Side-chain variants of a minibinder designed against gluconokinase

The starting design was an 84-residue minibinder that rested two helices, and the loop joining them, mainly against one helix of gluconokinase and the loop that follows it.

Target sequence: MGVAGCGKSSLGAVVAQATDKPLVEGDDHHSDSNRRKMQSGVPLTDADREGWLTTLCEQLRAHPNGVVLTCSALKQAYRERLRQADIGLRFVFMDIQREQALIRVAARAHAHIFPTTLVDSQFATLESPTGEPGVLRVDAMAPMTQLQDEVTNWLAHKETA

Starting binder sequence: MTKEELQQFVEEYEEEDHDKDLEGLTILQYRQALNNMRVFKGILKQALKDGLISKKDFKRVMKFLKRDMKETKKRLREVLAAHQ

The two are predicted to dock like this:
Amino acid sequence: MGVAGCGKSSLGAVVAQATDKPLVEGDDHHSDSNRRKMQSGVPLTDADREGWLTTLCEQLRAHPNGVVLTCSALKQAYRERLRQADIGLRFVFMDIQREQALIRVAARAHAHIFPTTLVDSQFATLESPTGEPGVLRVDAMAPMTQLQDEVTNWLAHKETA
Amino acid sequence: MTKEELQQFVEEYEEEDHDKDLEGLTILQYRQALNNMRVFKGILKQALKDGLISKKDFKRVMKFLKRDMKETKKRLREVLAAHQ
């Protein structure tokens, strides 16, 4: 999880391959209306996200043997909604500064073209998940090999709760 | 922002397969790509003023970016012409 430009898709792909789990890109499950809003630089509302979060919950339930899901998951309410579909759901929070995210979005407007005008909206929406159960915070600017090792080592630990 | 962080972003930008990434986009996506490139250009210009990038490295990256902007504009014109 994290804001646009944090590297969710890159880390998600690496973790999915390392764990032999399917990868589901959360942004692929937006409605056409939501896609047009984001491409036009219009922020999504909570109402716009309702159908999207429902679809992501269906994806989690469809993969009872595990799945890597990429999702911004910026508010605690969104994370709680996803946890209702999978009580053991764990989140990797890719922590990035606003300036770093802006530059990465501006320089990497390729496979996931995202308007730079929406970066501030993402940070304004973000409610840090640090301190919530089942959350690992990582530095989004760390080398990918370090991020992969941090996540896979953390996933190997069974929680006894 | 540090010099090291900016250097990392510049290297990431220069290592991407720009021709593949610009292939088969919609009109809206080409316009959005051009807007993002203009923002990146402004960031690089400010970084030069702030001493975060050498004049040599700035010229190298800017040549790359200007080439991408020209190609993106060309592809946008081709898609617009096909919709007449």

Binder residues M1, F9, Y13, V39, F40 and I43 covered a largely nonpolar strip around target I103, A106 and A107, while binder E5, E12, E16 and N36 made polar contacts alongside it. All structures and binding effects described here were computed, and none was measured. Each step made one swap in the parent, meaning the best design up to that point. Swaps always refer to binder positions.

In step 1, following I43->F, predicted binding to the target was greatly reduced. I43, on the second helix, had rested against target I103, whereas the variant could not be placed reliably on the target. The aromatic ring was probably too large for the space that isoleucine filled, and I43 stayed.

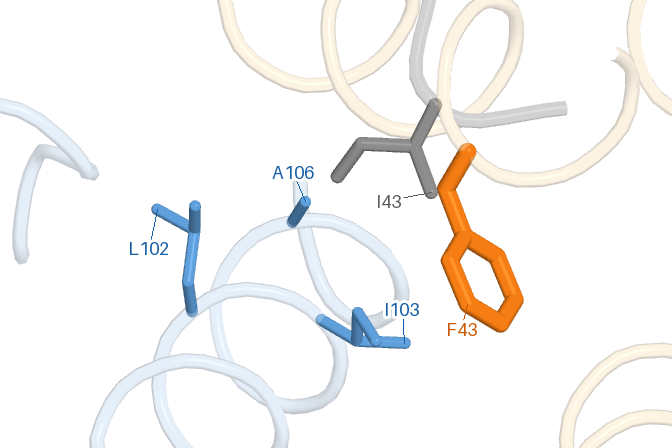
Binder I43->F, with the old side chain in gray, the new one in orange and target L102, I103 and A106 in blue. Here and below, any dashes link polar atoms that lie close in one sampled model; the description keeps to bonds found in a majority of the models.

In step 2, modeling suggested that, upon N36->Y, the binder lost much of its affinity. N36, also on the second helix, had touched target A106, A109 and T116 and hydrogen-bonded to the backbone of F114. Tyrosine yielded no dependable complex and was rejected. Its hydroxyl can form hydrogen bonds, but presumably lay too far out to replace the short amide.

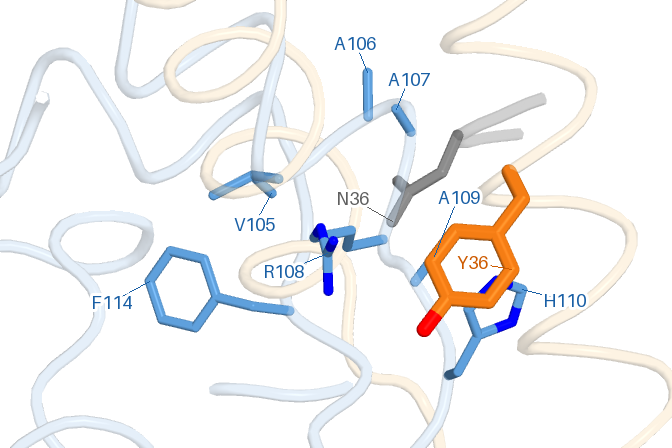
N36->Y overlaid on the parent's pose, near target A106, A109 and F114.

In step 3, the E5->N variant was predicted to bind about as well as the parent. At this first-helix position, both side chains hydrogen-bonded to target Q100 and touched M141, which suggested that the negative charge mattered little. Binder E16 no longer leaned on target R108, and the swap was not kept.

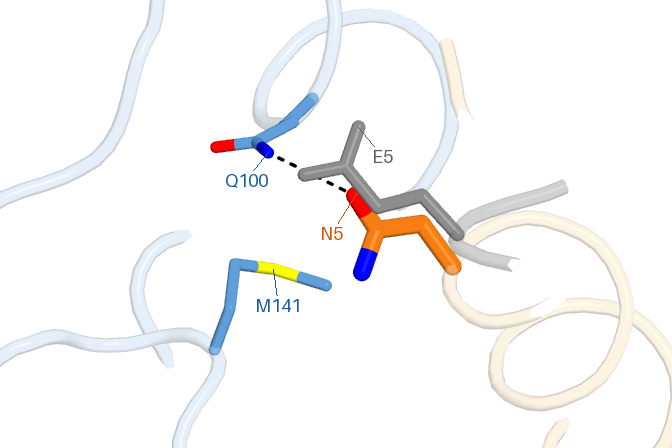
E5->N beside target Q100 and M141.

In step 4, relative to the parent, N36->L made the modeled interaction far weaker. No trustworthy binding arrangement emerged, and the parent stood. Leucine is close to asparagine in size but cannot hydrogen-bond to the backbone of target F114, so bulk alone seemed an insufficient explanation for this position's sensitivity.

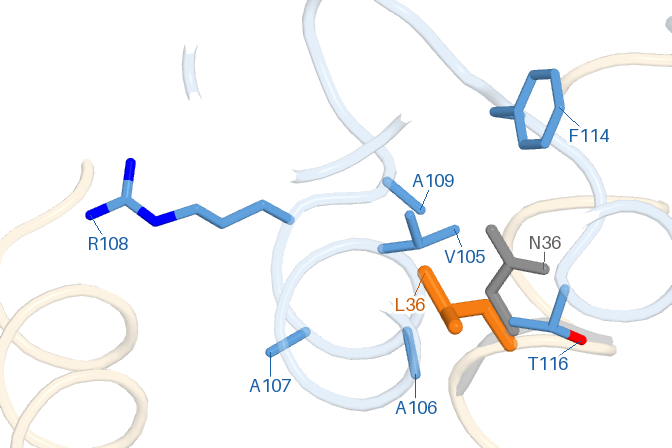
N36->L overlaid on the parent's pose, near target A106, A109, F114 and T116.

In step 5, following E12->N, computed binding fell sharply. E12, on the first helix, had formed a salt bridge with target R104, and the variant's placement was uncertain. Being shorter and neutral, asparagine probably lacked both the reach and the charge to hold that arginine. E12 was retained.

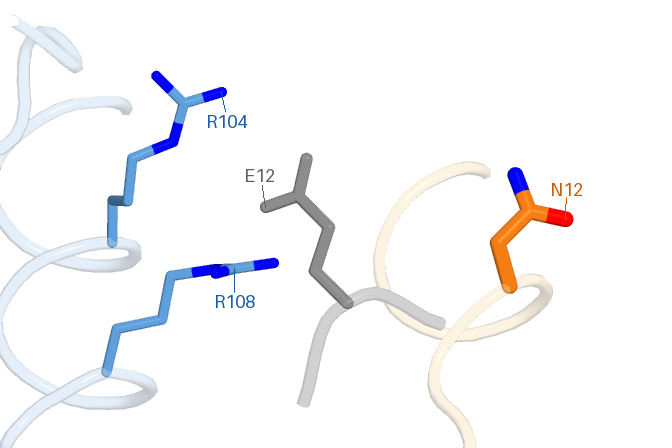
E12->N overlaid on the parent's pose, with target R104 and R108.

In step 6, modeling suggested that N36->F cost the binder much of its affinity. The snug contacts with target A106, A109 and T116 gave way to a poorly defined complex, and the swap was discarded. Phenylalanine, tyrosine and leucine all lack a compact amide, which appeared to be what the exposed target backbone required.

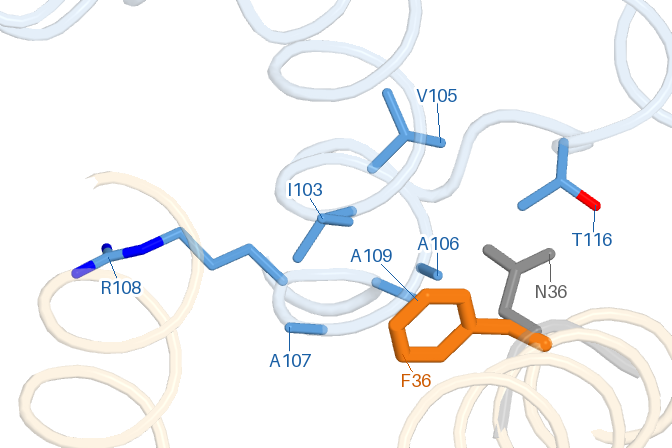
N36->F overlaid on the parent's pose, near target A106, A109 and T116.

In step 7, the H18->R variant was expected to bind about as well as the parent. In the connecting loop, histidine had only grazed target H110, and arginine only grazed A109, consistent with a peripheral position. Binder E16 lost its packing against target R108, and binder L25 and Q29 drew away from target I113, at no evident cost. The parent was unchanged.

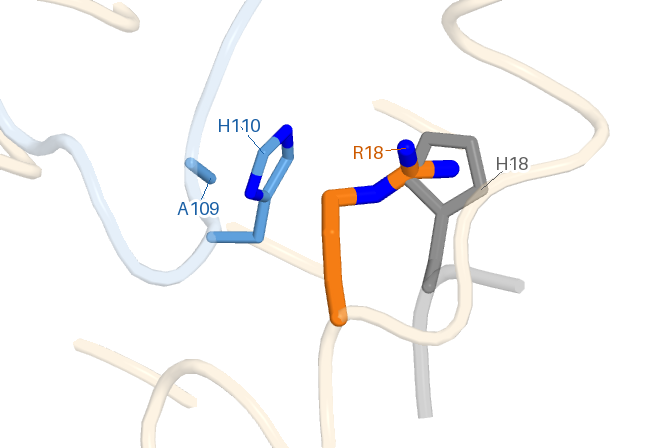
H18->R beside target A109 and H110.

In step 8, relative to the parent, F40->I made the predicted interaction far weaker. F40, on the second helix, had lain over target A106 and A107, and the variant found no convincing position. Alanines leave a shallow surface that a broad ring can cover, and the shorter, branched isoleucine probably could not span it. F40 stayed.

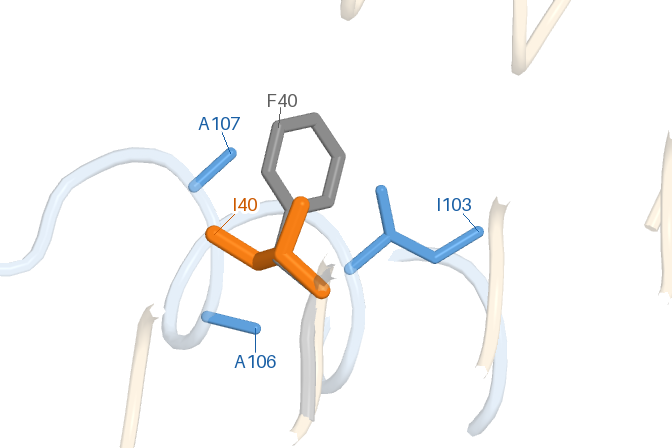
F40->I overlaid on the parent's pose, with target I103, A106 and A107.

In step 9, following L22->I, predicted binding was enhanced. Leucine at this loop position had made no lasting contact with the target, whereas isoleucine settled against target H110, which binder D21 no longer touched. Binder Q8 gained a hydrogen bond to the backbone of target M141, while binder L25 and Q29 left target I113. Branching closer to the backbone may have favored a loop shape that brought nonpolar surface to the histidine ring. This variant became the parent.

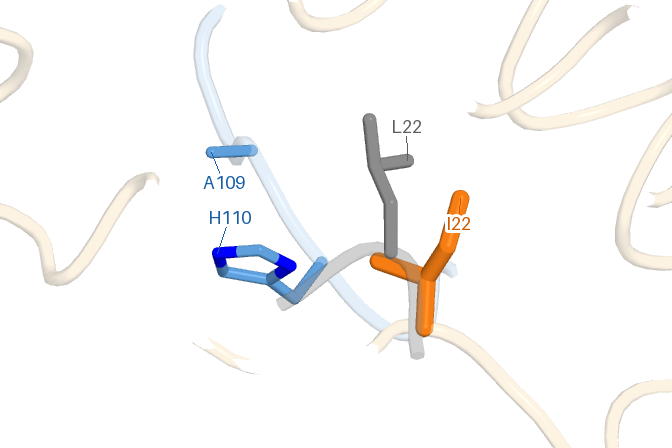
L22->I beside target A109 and H110.

In step 10, modeling suggested that, upon F40->N, the binder suffered a large loss of affinity. With the ring over target A106 and A107 removed, no reliable complex was obtained, and the swap was dropped. Both a polar and a nonpolar replacement had now fared badly, which pointed to the size and flatness of phenylalanine.

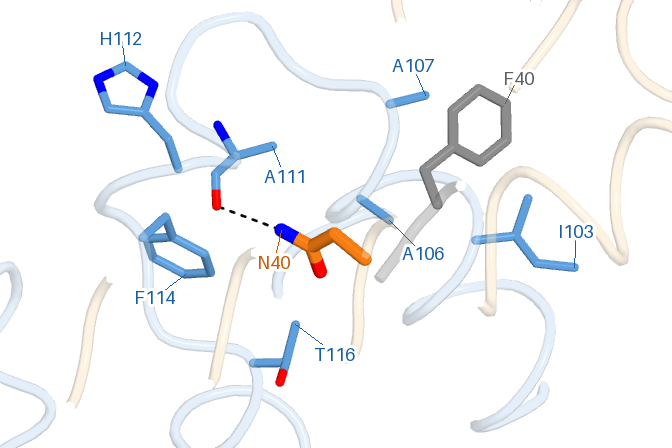
F40->N with target I103, A106, A107, F114 and T116.

In step 11, the L28->E variant was predicted to bind less avidly than the parent. L28, on the second helix, had brushed target Q39 and S40, and glutamate brushed only S40. Such light contacts did not readily explain the loss, although placing a charge at the rim without a partner may have contributed. L28 was kept.

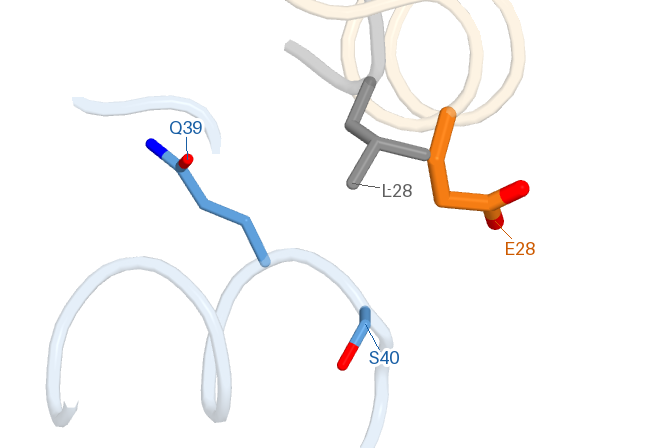
L28->E beside target Q39 and S40.

In step 12, relative to the parent, E16->W made the computed interaction weaker. In this parent, the loop residue E16 hydrogen-bonded to the backbone of target A109, and tryptophan exchanged that bond for packing against A107 and R108. Binder D21 and F40 gained contacts with target H110 and I103, respectively, while binder Q29 parted from target Q39. The added packing apparently did not make up for the lost hydrogen bond, and the swap was set aside.

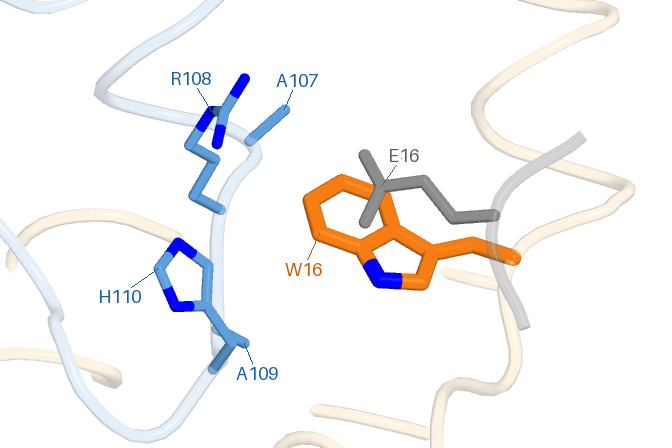
E16->W with target A107, R108, A109 and H110.

In step 13, following F9->Y, predicted binding was severely reduced. F9, on the first helix, had nestled among target Q100, I103, R104 and M141, but the variant had no well-defined bound position. Tyrosine adds only a hydroxyl, so the site probably offered neither room nor a partner for a polar tip. F9 remained.

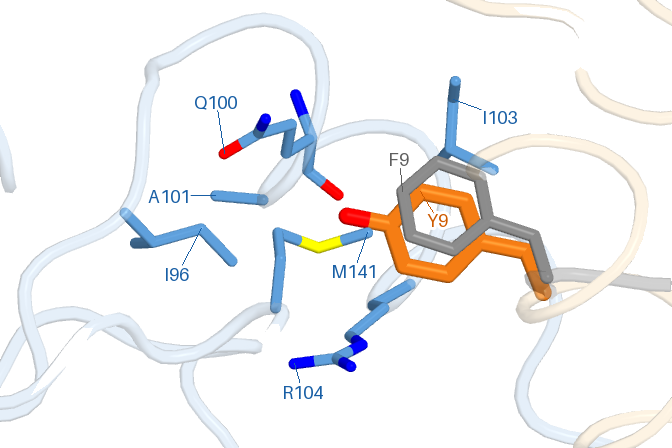
F9->Y overlaid on the parent's pose, among target Q100, I103, R104 and M141.

In step 14, modeling suggested that, upon E16->Q, the binder gained affinity for the target. Glutamine kept a hydrogen bond to the backbone of target A109, added one to the backbone of A107 and lay against R108 and A109. Its amide has the reach of glutamate but can donate hydrogen bonds as well as accept them. That plausibly suited this stretch of backbone better than either a carboxylate or the bulky ring of tryptophan. The swap was carried forward with L22->I.

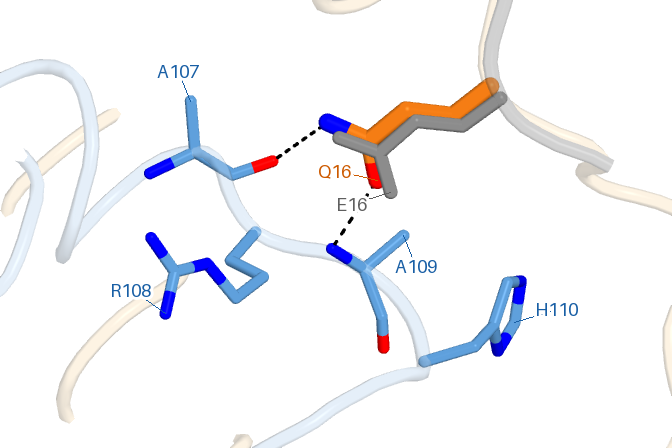
E16->Q with target A107, R108, A109 and H110.

In step 15, the M1->K variant was expected to bind far less avidly than the parent. The N-terminal methionine had leaned on target I103, whereas lysine held no persistent contact, even with the acidic target E99 nearby. The charged side chain probably favored solvent and left part of the nonpolar patch uncovered. M1 was retained.

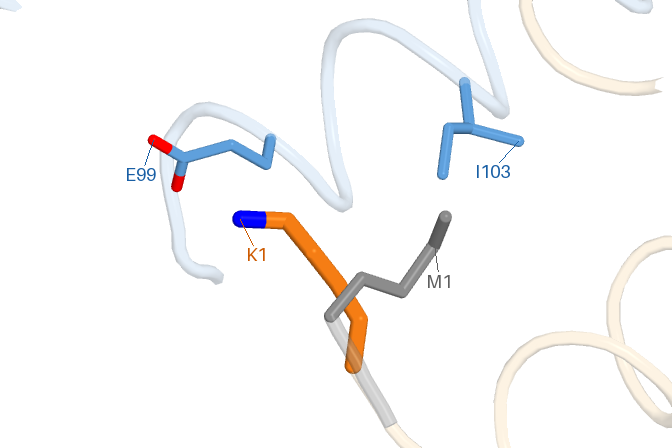
M1->K with target E99 and I103.

In step 16, relative to the parent, L6->F made the predicted interaction stronger. Leucine at this first-helix position had not engaged the target consistently, but phenylalanine reached target I103, joining binder M1, F9 and I43 around it. Fuller burial of that isoleucine seemed to outweigh the loss of the hydrogen bond between binder E5 and target Q100. This variant became the parent.

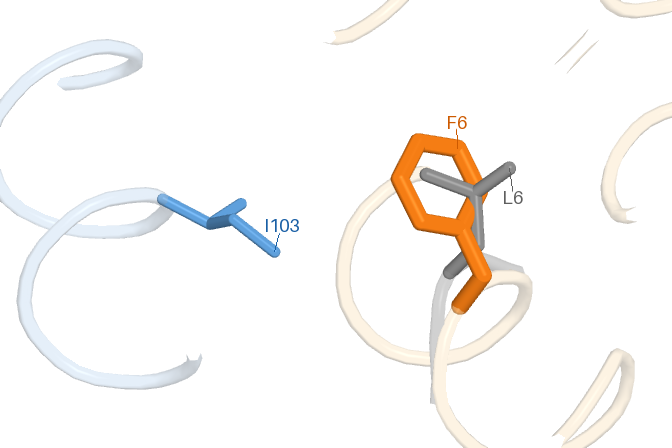
L6->F beside target I103.

In step 17, following F9->K, modeled binding was greatly reduced. The ring's contacts with target Q100, I103, R104 and M141 were replaced by no credible arrangement, and the swap was rejected. Lysine would bring a positive charge close to R104 and, like tyrosine, put a polar group in a site that appeared to favor plain hydrocarbon.

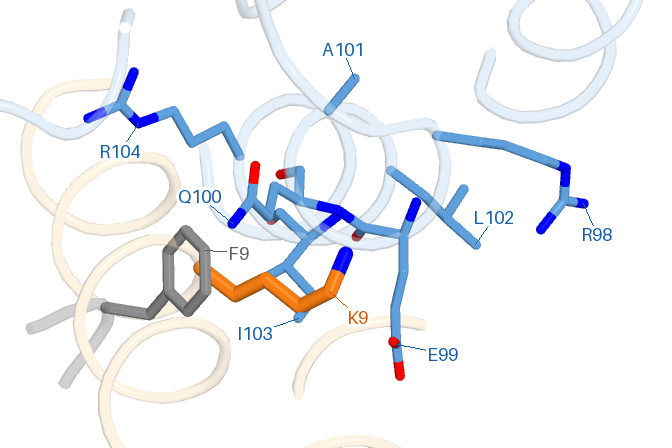
F9->K overlaid on the parent's pose, near target Q100, I103 and R104.

The best design overall was that of step 16, which combined L6->F, E16->Q and L22->I. It ranked far above the starting design in predicted binding, and its interface was modeled with confidence.

Final binder sequence: MTKEEFQQFVEEYEEQDHDKDIEGLTILQYRQALNNMRVFKGILKQALKDGLISKKDFKRVMKFLKRDMKETKKRLREVLAAHQ

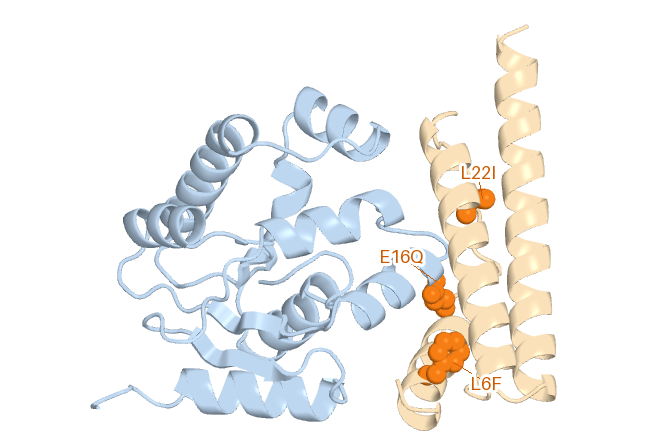
The whole final complex, with the target in pale blue, the binder in pale orange and the side chains from L6->F, E16->Q and L22->I as orange spheres.

Taken together, the predictions favored a binder that covered target I103, A106 and A107 with closely fitted nonpolar side chains: methionine at binder position 1, phenylalanine at 6, 9 and 40, and isoleucine at 43. Around that core they favored glutamate at 12 to pair with target R104, asparagine at 36 for the backbone of target F114 and T116, glutamine at 16 for the backbone of target A107 and A109, and isoleucine at 22 against target H110. Binder positions 5 and 18 each tolerated the one polar replacement tried. The changes to avoid were lysine at 1, a polar or charged group at 9, loss of the long acidic side chain at 12, tryptophan at 16, glutamate at 28, nonpolar or aromatic residues at 36, smaller side chains at 40 and an aromatic ring at 43.